Nanobody edits against a Providencia crAss001_48 related protein

The target is a crAss001_48 related protein from Providencia, possibly a single domain of it.

Target sequence: MKNRNQQLLNDSALLDLRIRYLVKFIQSRVYQKLPDSEKGLFESQLYSMKTLSSILKMRVDIVNSGK

Starting nanobody, numbered sequentially along the chain: QVQLVESGGGLVQAGGSLRLSCAVSGRTSSISRIGWFRQAPGKEREFVATINVRLDLTLYADSVKGRFTISRDTAKNMVFLQMNSLKIEDTALYYCAVIERSIFSGGTSPENYDYWGQGTQVTVSS

A model of the two together, with the target as the first chain:
């Protein structure tokens, strides 16, 4: 029980870090020169990661409420 | 099924500012991306700025980065282009455009845009 809850907290925090790095990459000059279709795929990836992060945060809220 | 009307163009001195507006109407719920393009006489239509409406993620052409800002008012279905520090080479007919369906596009290629406005002229003088 405690290990599963700690894993959830760690996974949520790691995902948020990865989201910040992807946003930073999207703002980079390397990204600017990518083909348009690759830019579209990175945007889709970012959207999926943000959706998952929102779900993990809801699960964290349940754990923190004790319910 | 989507209509776009640009406004706010005009004559402005170099170094000046101008704010373009794009009123978006019709079937707006399926719009995934809104962009600004420009076309100078004898040139191809050129990417200026784009916004992914789900992410509020913006991308700019290198030539306008730091000077132009795309923004939107979702409640009013309006998109704006704030243009600061204008240069003579910014003179062009400016278009807004939308992508209605989700495609894997970063929004820099005009051929991926489904609907276009008529354009508003921006003329920068010395």
């Amino acid at each position: 029980m405690k290990n599963r809850n700690q894993q959830l907290l760690n996974d949520s925090a790691l995902l948020d870090l990865r989201i910040r790095y992807l946003v930073k990459f999207i703002q980079s000059r390397v990204y600017q020169k990518l083909p348009d279709s690759e830019k579209g795929l990175f945007e889709s990836q970012l959207y999926s990661m943000k959706t998952l992060s929102s779900i993990l945060k809801m699960r964290v809220d349940i754990v923190n409420s004790g319910k | 099924q989507v209509q776009l009307v640009e406004s706010g163009g005009g004559l402005v001195q170099a170094g000046g500012s101008l704010r373009l507006s794009c009123a978006v109407s019709g079937r707006t719920s399926s719009i995934s991306r809104i962009g600004w393009f420009r076309q100078a006489p004898g040139k191809e239509r050129e990417f200026v700025a784009t916004i992914n409406v789900r992410l509020d993620l913006t991308l700019y052409a290198d030539s306008v980065k730091g000077r132009f800002t795309i923004s939107r008012d979702t409640a009013k279905n309006m998109v704006f282009l704030q243009m600061n520090s204008l240069k003579i080479e910014d003179t062009a007919l400016y278009y807004c455009a939308v992508i209605e369906r989700s495609i894997f596009s970063g929004g820099t290629s005009p051929e991926n845009y489904d609907y276009w406005g008529q354009g508003t002229q921006v003329t920068v003088s010395s």

Every structure and every effect on binding described here was computed, not measured.

1. Predicted affinity following R33Y/T58L decreased relative to the parent, the starting nanobody. In CDR1, R33 had formed a salt bridge with target E43, whereas Y33 offered a neutral hydrogen bond. In CDR2, position 58 had had no steady contact, and L58 now bonded to target Q27 through its backbone. Neighbouring binder residues picked up target Q27 and K50, but N52 and L57 let go of target E43, and L59 left target K39. The gains apparently did not cover the losses.

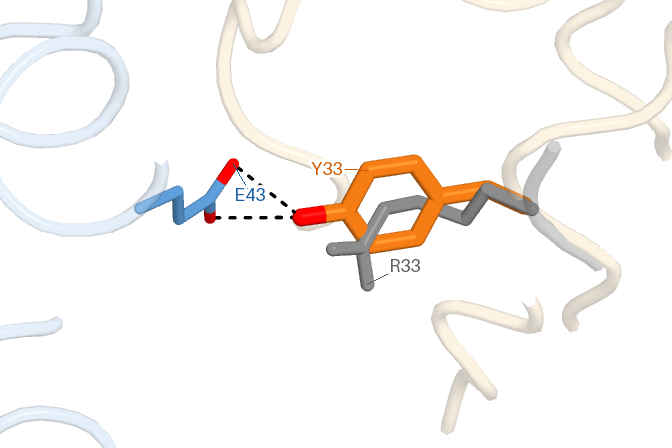
R33Y near target E43, with the old binder laid onto the new pose, the old side chain gray, the new one orange and target residues blue. Only one of the repeated predictions is pictured each time, with dashes for its possible hydrogen bonds; the text counts only contacts that most of the models share.

2. The binder bearing L59Q/G106R was predicted to stick far worse than the parent. L59 in CDR2 had rested against target K39, while the backbone of G106 in CDR3 had hydrogen-bonded to target D36. The mutant had no reliable pose, so its contacts could not be read. A long, positive arginine may fit poorly beside target K39, though the more polar residue at 59 could also have been responsible.

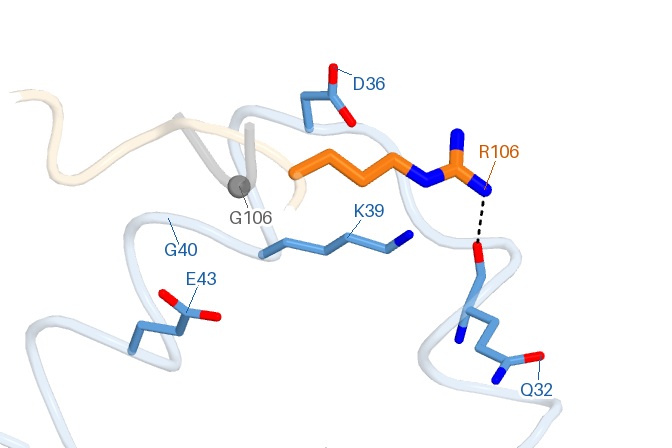
G106R with target Q32, D36, K39, G40 and E43.

3. Predicted affinity for the L57I/G107L mutant went down. I57 in CDR2 touched target I26 and E43, just as leucine had. L107 in CDR3 kept the glycine's backbone bond to target D36 and added packing against D36, K39 and G40. However, binder S105 and G106 lost hydrogen bonding to D36, and framework Y60 lost its bond to target Q32. Making room for the leucine may have disturbed the loop.

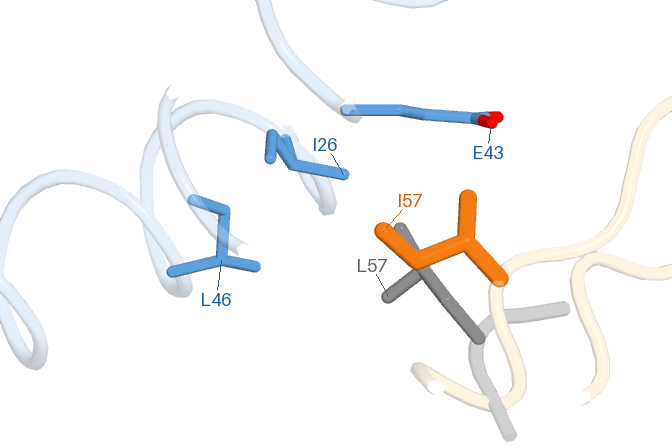
L57I with target I26, E43 and L46.

4. Following N52D/G106A, computed affinity decreased sharply from the parent's, and no convincing pose emerged. N52 in CDR2 had hydrogen-bonded to target E43, so aspartate would have put one negative charge beside another. Alanine adds only a methyl group at 106, but even that can strain a turn that relies on glycine's backbone freedom. Either could explain the drop.

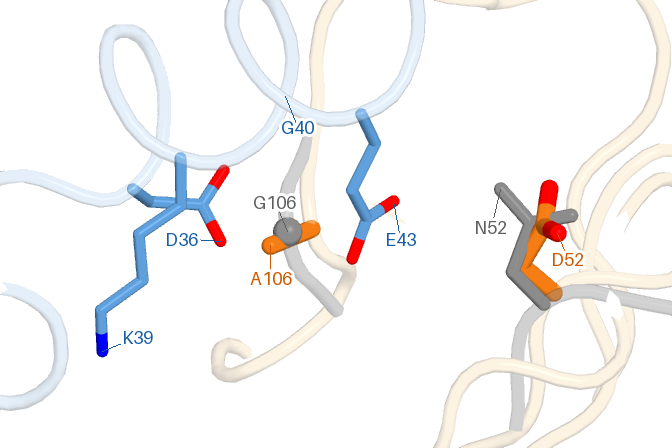
G106A and N52D with target D36, K39, G40 and E43.

5. With T108R/S109K in CDR3, the binder was expected to hold the target less well than the parent. T108 had hydrogen-bonded to target D36 through both backbone and side chain, whereas R108 lay against target Q32. K109 turned serine's simple contact with D36 into a salt bridge. The pose shifted, with CDR2 gaining target Q27 and K50 while the binder lost contacts to E43, K39 and Q32. The new charge pair apparently did not make up for the rearrangement.

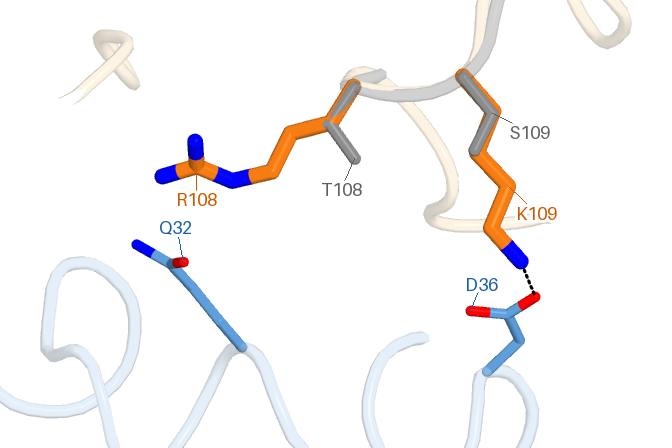
T108R and S109K with target Q32 and D36, the old binder laid onto the new pose.

6. Predicted affinity for the R33A/L57A mutant went down steeply. These edits stripped away the binder's salt bridge to target E43 and the leucine that had covered target I26 and E43. Alanine has little reach and no polar group to replace either, which may be why the mutant could not be placed with confidence.

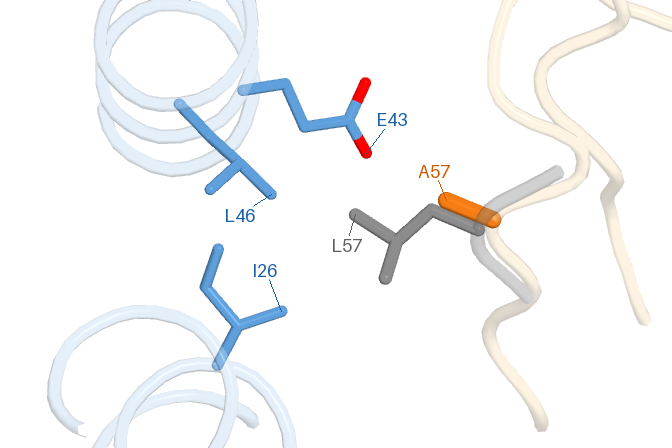
L57A with target I26, E43 and L46, the mutant laid onto the parent's pose.

7. Modelled affinity following G106N/G107P fell far below the parent's, with no dependable pose. Both glycines had offered their backbones to target D36. Proline has no backbone NH to donate and restricts the chain's shape, while asparagine adds bulk, so this CDR3 turn probably could not form as before.

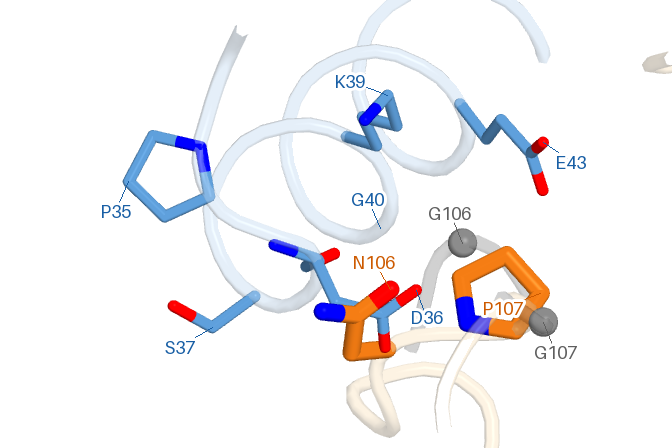
G106N and G107P with target P35, D36, S37, K39, G40 and E43, the mutant laid onto the parent's pose.

8. The binder bearing G106H/T108R was predicted to stick much worse than the parent. Both positions had hydrogen-bonded to target D36, and with large side chains there the binding mode became uncertain. T108R had still allowed a pose in mutant 5, which cast suspicion on the histidine, although that mutant also carried S109K.

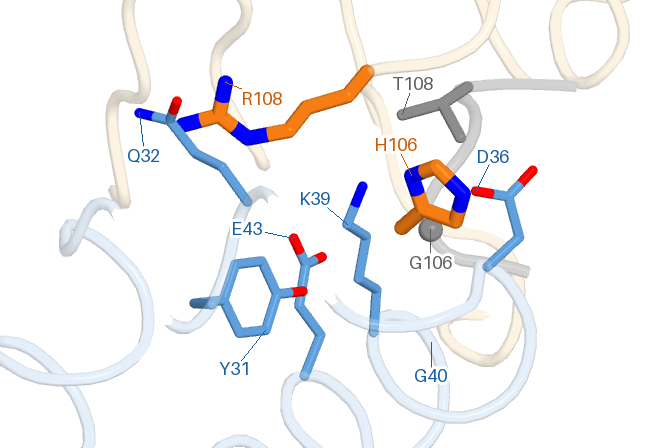
G106H and T108R with target Y31, Q32, D36, K39, G40 and E43.

9. Predicted affinity for the N52Q/S109G mutant went down. Glutamine kept the amide that binder N52 had used to bond to target E43, but carried it one carbon farther out. Glycine removed the serine side chain that had touched target D36. The pose was too uncertain to show which change mattered.

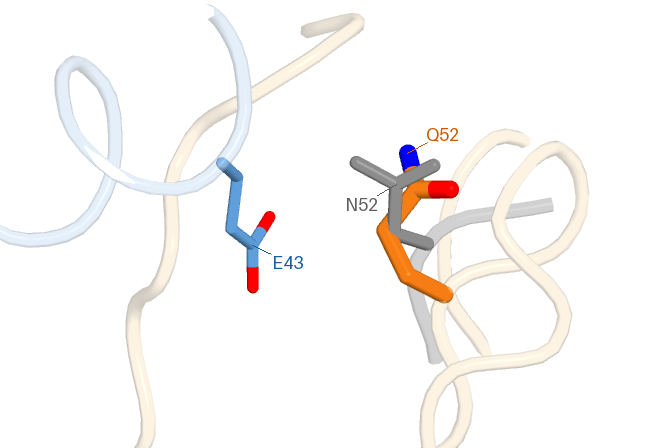
N52Q beside target E43.

10. Following S105T/G106F, expected affinity decreased greatly against the parent, and no trustworthy pose was found. Threonine retained a hydroxyl like the one binder S105 had offered target D36, so the aromatic ring at 106 looked the likelier problem. Every replacement of G106 up to here had come with a large predicted loss, although always alongside another edit.

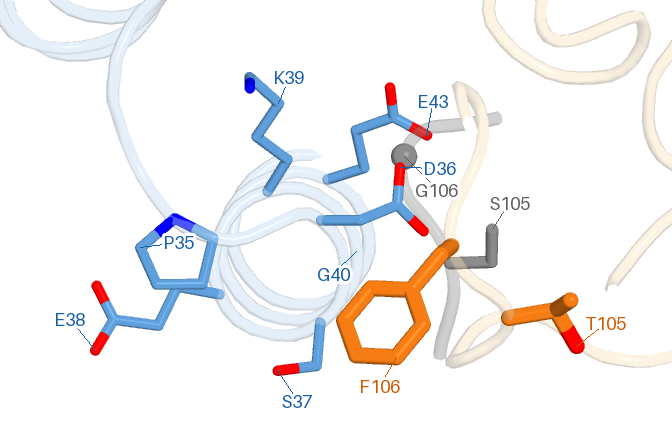
G106F and S105T with target P35, D36, S37, E38, K39, G40 and E43, the mutant laid onto the parent's pose.

11. The binder bearing S105I/S109N was predicted to stick better than the parent. I105 packed against target D36 where serine had hydrogen-bonded, and N109 went from serine's packing contact to a backbone hydrogen bond with D36. Nearby, binder F104 left target L41 and gained E43 and Y47, while G106 and G107 gave up some backbone bonding to D36. Better seating of the F104 ring on the target helix may have outweighed those losses. Both edits were carried forward as the new parent.

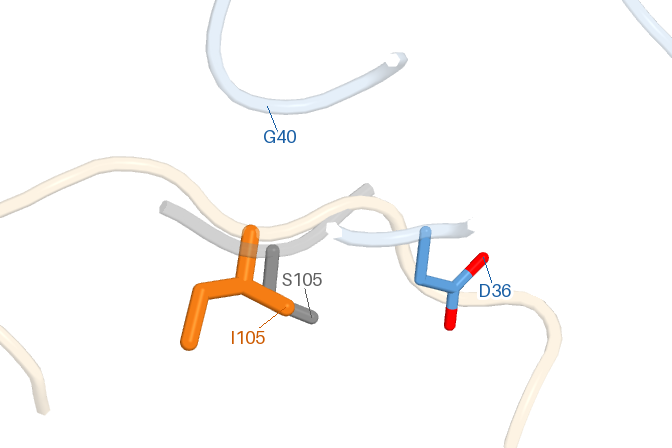
S105I with target D36 and G40.

12. Predicted affinity for F104Y/T108S went down a long way from this new parent, leaving no reliable pose. F104 had lain across target G40, E43, S44 and Y47, where the absence of a side chain on G40 leaves room for a ring. Tyrosine's extra hydroxyl may not have fitted there. Serine could in principle keep the bonds from binder T108 to target D36, but it lacks the methyl group that may have steadied the loop.

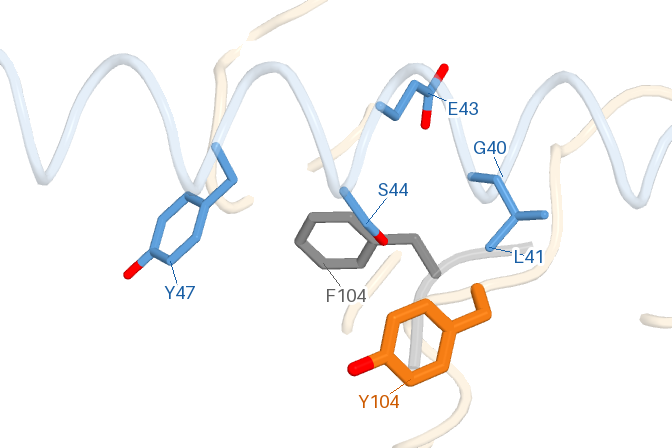
F104Y with target G40, L41, E43, S44 and Y47.

13. Computed affinity following R54G/L59A in CDR2 decreased heavily relative to the parent. R54 had only grazed target Y47, whereas L59 had packed against target Q32 and K39. Losing the leucine's packing was the more obvious cost, though glycine could also have loosened the loop. The mutant settled into no clear pose that might have distinguished the two.

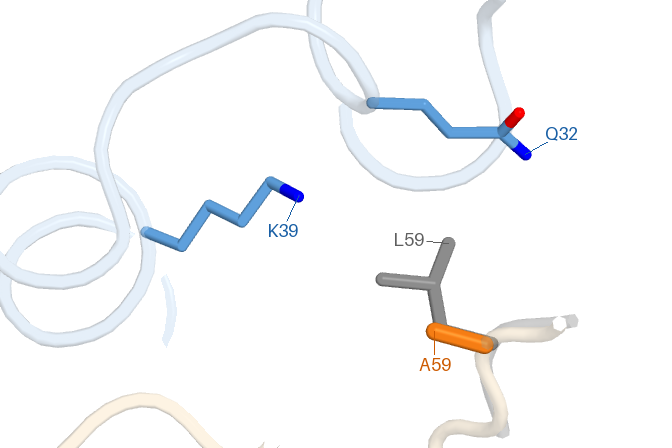
L59A with target Q32 and K39.

14. With N52R/T108F, the binder was modelled as sticking far worse than the parent, and its placement was unresolved. Arginine might have paired with target E43, but it is much longer than the asparagine that had bonded and packed there, and binder R33 already supplied a positive charge. Phenylalanine removed the hydroxyl that binder T108 had presented to target D36. Crowding at either site was plausible.

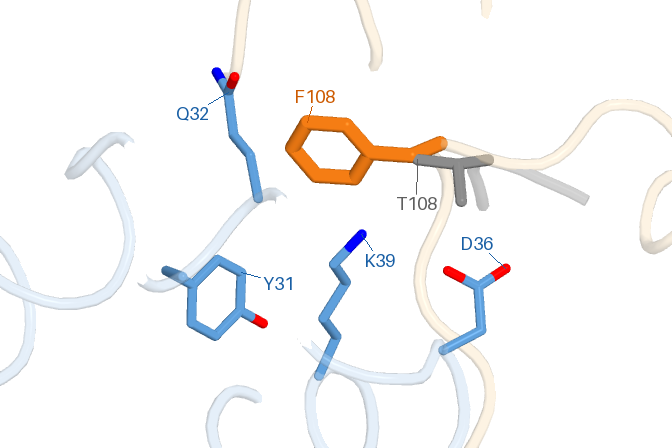
T108F with target Y31, Q32, D36 and K39.

15. Predicted affinity for the R33Y/N52I mutant went up substantially. Y33 replaced the salt bridge to target E43 with a hydrogen bond plus packing, and I52 packed on E43 without asparagine's hydrogen bond. Binder L57 moved from E43 to target Q27, which also gained hydrogen bonds with the T58 backbone and framework K65. G106 and T108 lost backbone bonding to target D36. The ring and the isoleucine may have fitted snugly around the glutamate's carbon chain while the hydroxyl satisfied its tip. R33Y had also been in mutant 1, which fared worse, so any benefit from it seemed to depend on the residues around it. This mutant became the parent.

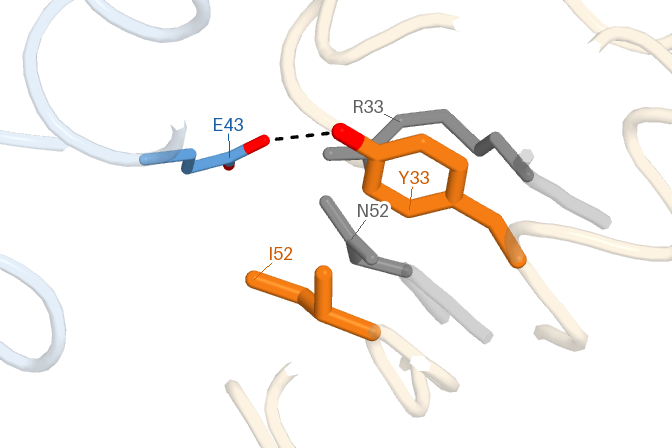
R33Y and N52I around target E43.

16. Following Y33K/N109F, predicted affinity decreased sharply against that parent. K33 restored a salt bridge to target E43 in place of tyrosine's hydrogen bond and packing. F109 merely leaned on target D36, to which asparagine had hydrogen-bonded. Binder R54 gained a bond to target S44 and G106 regained its backbone bond to D36, but F104 lost its packing on target G40, E43 and S44. That loss suggested that seating the ring mattered more than adding a charge pair.

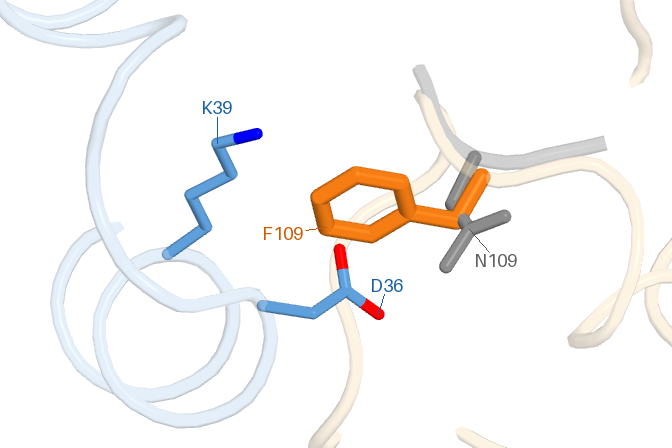
N109F with target D36 and K39.

17. The binder bearing I52T/I105V was expected to stick much worse than the parent and had no credible pose. Both edits shortened an isoleucine. I52 had packed against target E43, where threonine would offer less nonpolar surface. I105 had only brushed target D36, K39, G40 and E43, so its contacts explained little of such a large drop.

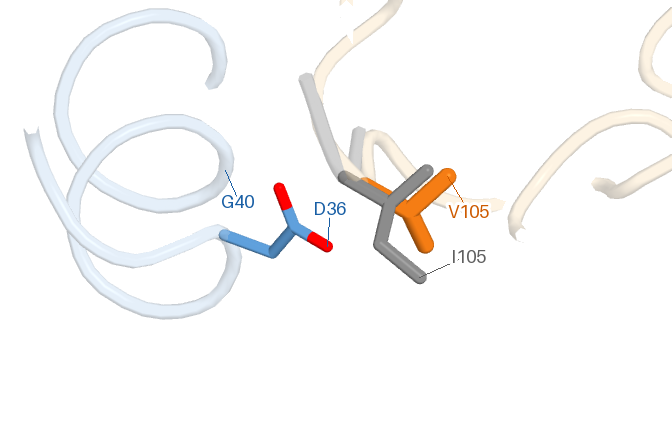
I105V with target D36 and G40.

18. Predicted affinity for the I52N/L57H mutant went down steeply, again without a well-defined pose. Position 52 reverted to asparagine, giving up isoleucine's packing on target E43. Histidine put a polar ring where binder L57 had lain against target I26 and Q27. Both edits made CDR2 less hydrophobic where it met the target, a plausible reason for the loss.

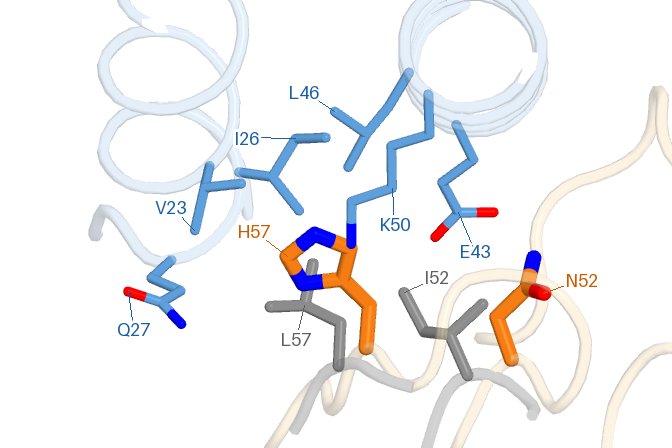
L57H and I52N with target V23, I26, Q27, E43, L46 and K50.

The best design overall was mutant 15, carrying R33Y/N52I/S105I/S109N. It was predicted to bind far better than the starting nanobody, with a moderately confident interface.

Final sequence: QVQLVESGGGLVQAGGSLRLSCAVSGRTSSISYIGWFRQAPGKEREFVATIIVRLDLTLYADSVKGRFTISRDTAKNMVFLQMNSLKIEDTALYYCAVIERSIFIGGTNPENYDYWGQGTQVTVSS

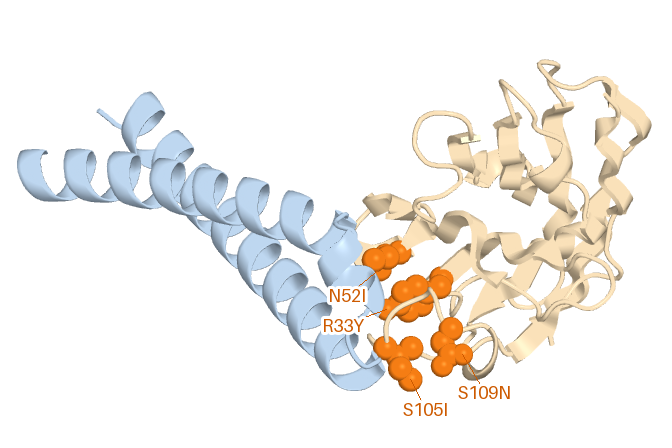
The whole final complex, with the target pale blue, the binder pale orange and side chains that differ from the start shown as orange spheres.

The predictions favored a binder that packed closely around target E43 on its helix. The best arrangement had tyrosine at binder position 33 for a hydrogen bond and packing, isoleucine at 52, and F104 lying across target G40, E43, S44 and Y47. Leucines at binder positions 55, 57 and 59 covered the adjoining surface, including target L46, Y47, I26 and Y31. Around the edge, binder T58 and K65 bonded to target Q27, the Y60 backbone bonded to Q32, and D62 formed a salt bridge with R29.

In CDR3, the predictions favored isoleucine at 105, glycines at 106 and 107, and modest polar side chains beyond them, with T108 bonding to target K39 and N109 and N112 to target D36. They disfavored mutants that replaced either glycine, put bulky residues at 108 or 109, or made positions 57 and 59 smaller or more polar. New salt bridges to target D36 or E43 did not rescue mutants that lost contacts elsewhere. Because every mutant carried a pair of edits, these preferences are inferences from combinations, and none was established for a single residue alone.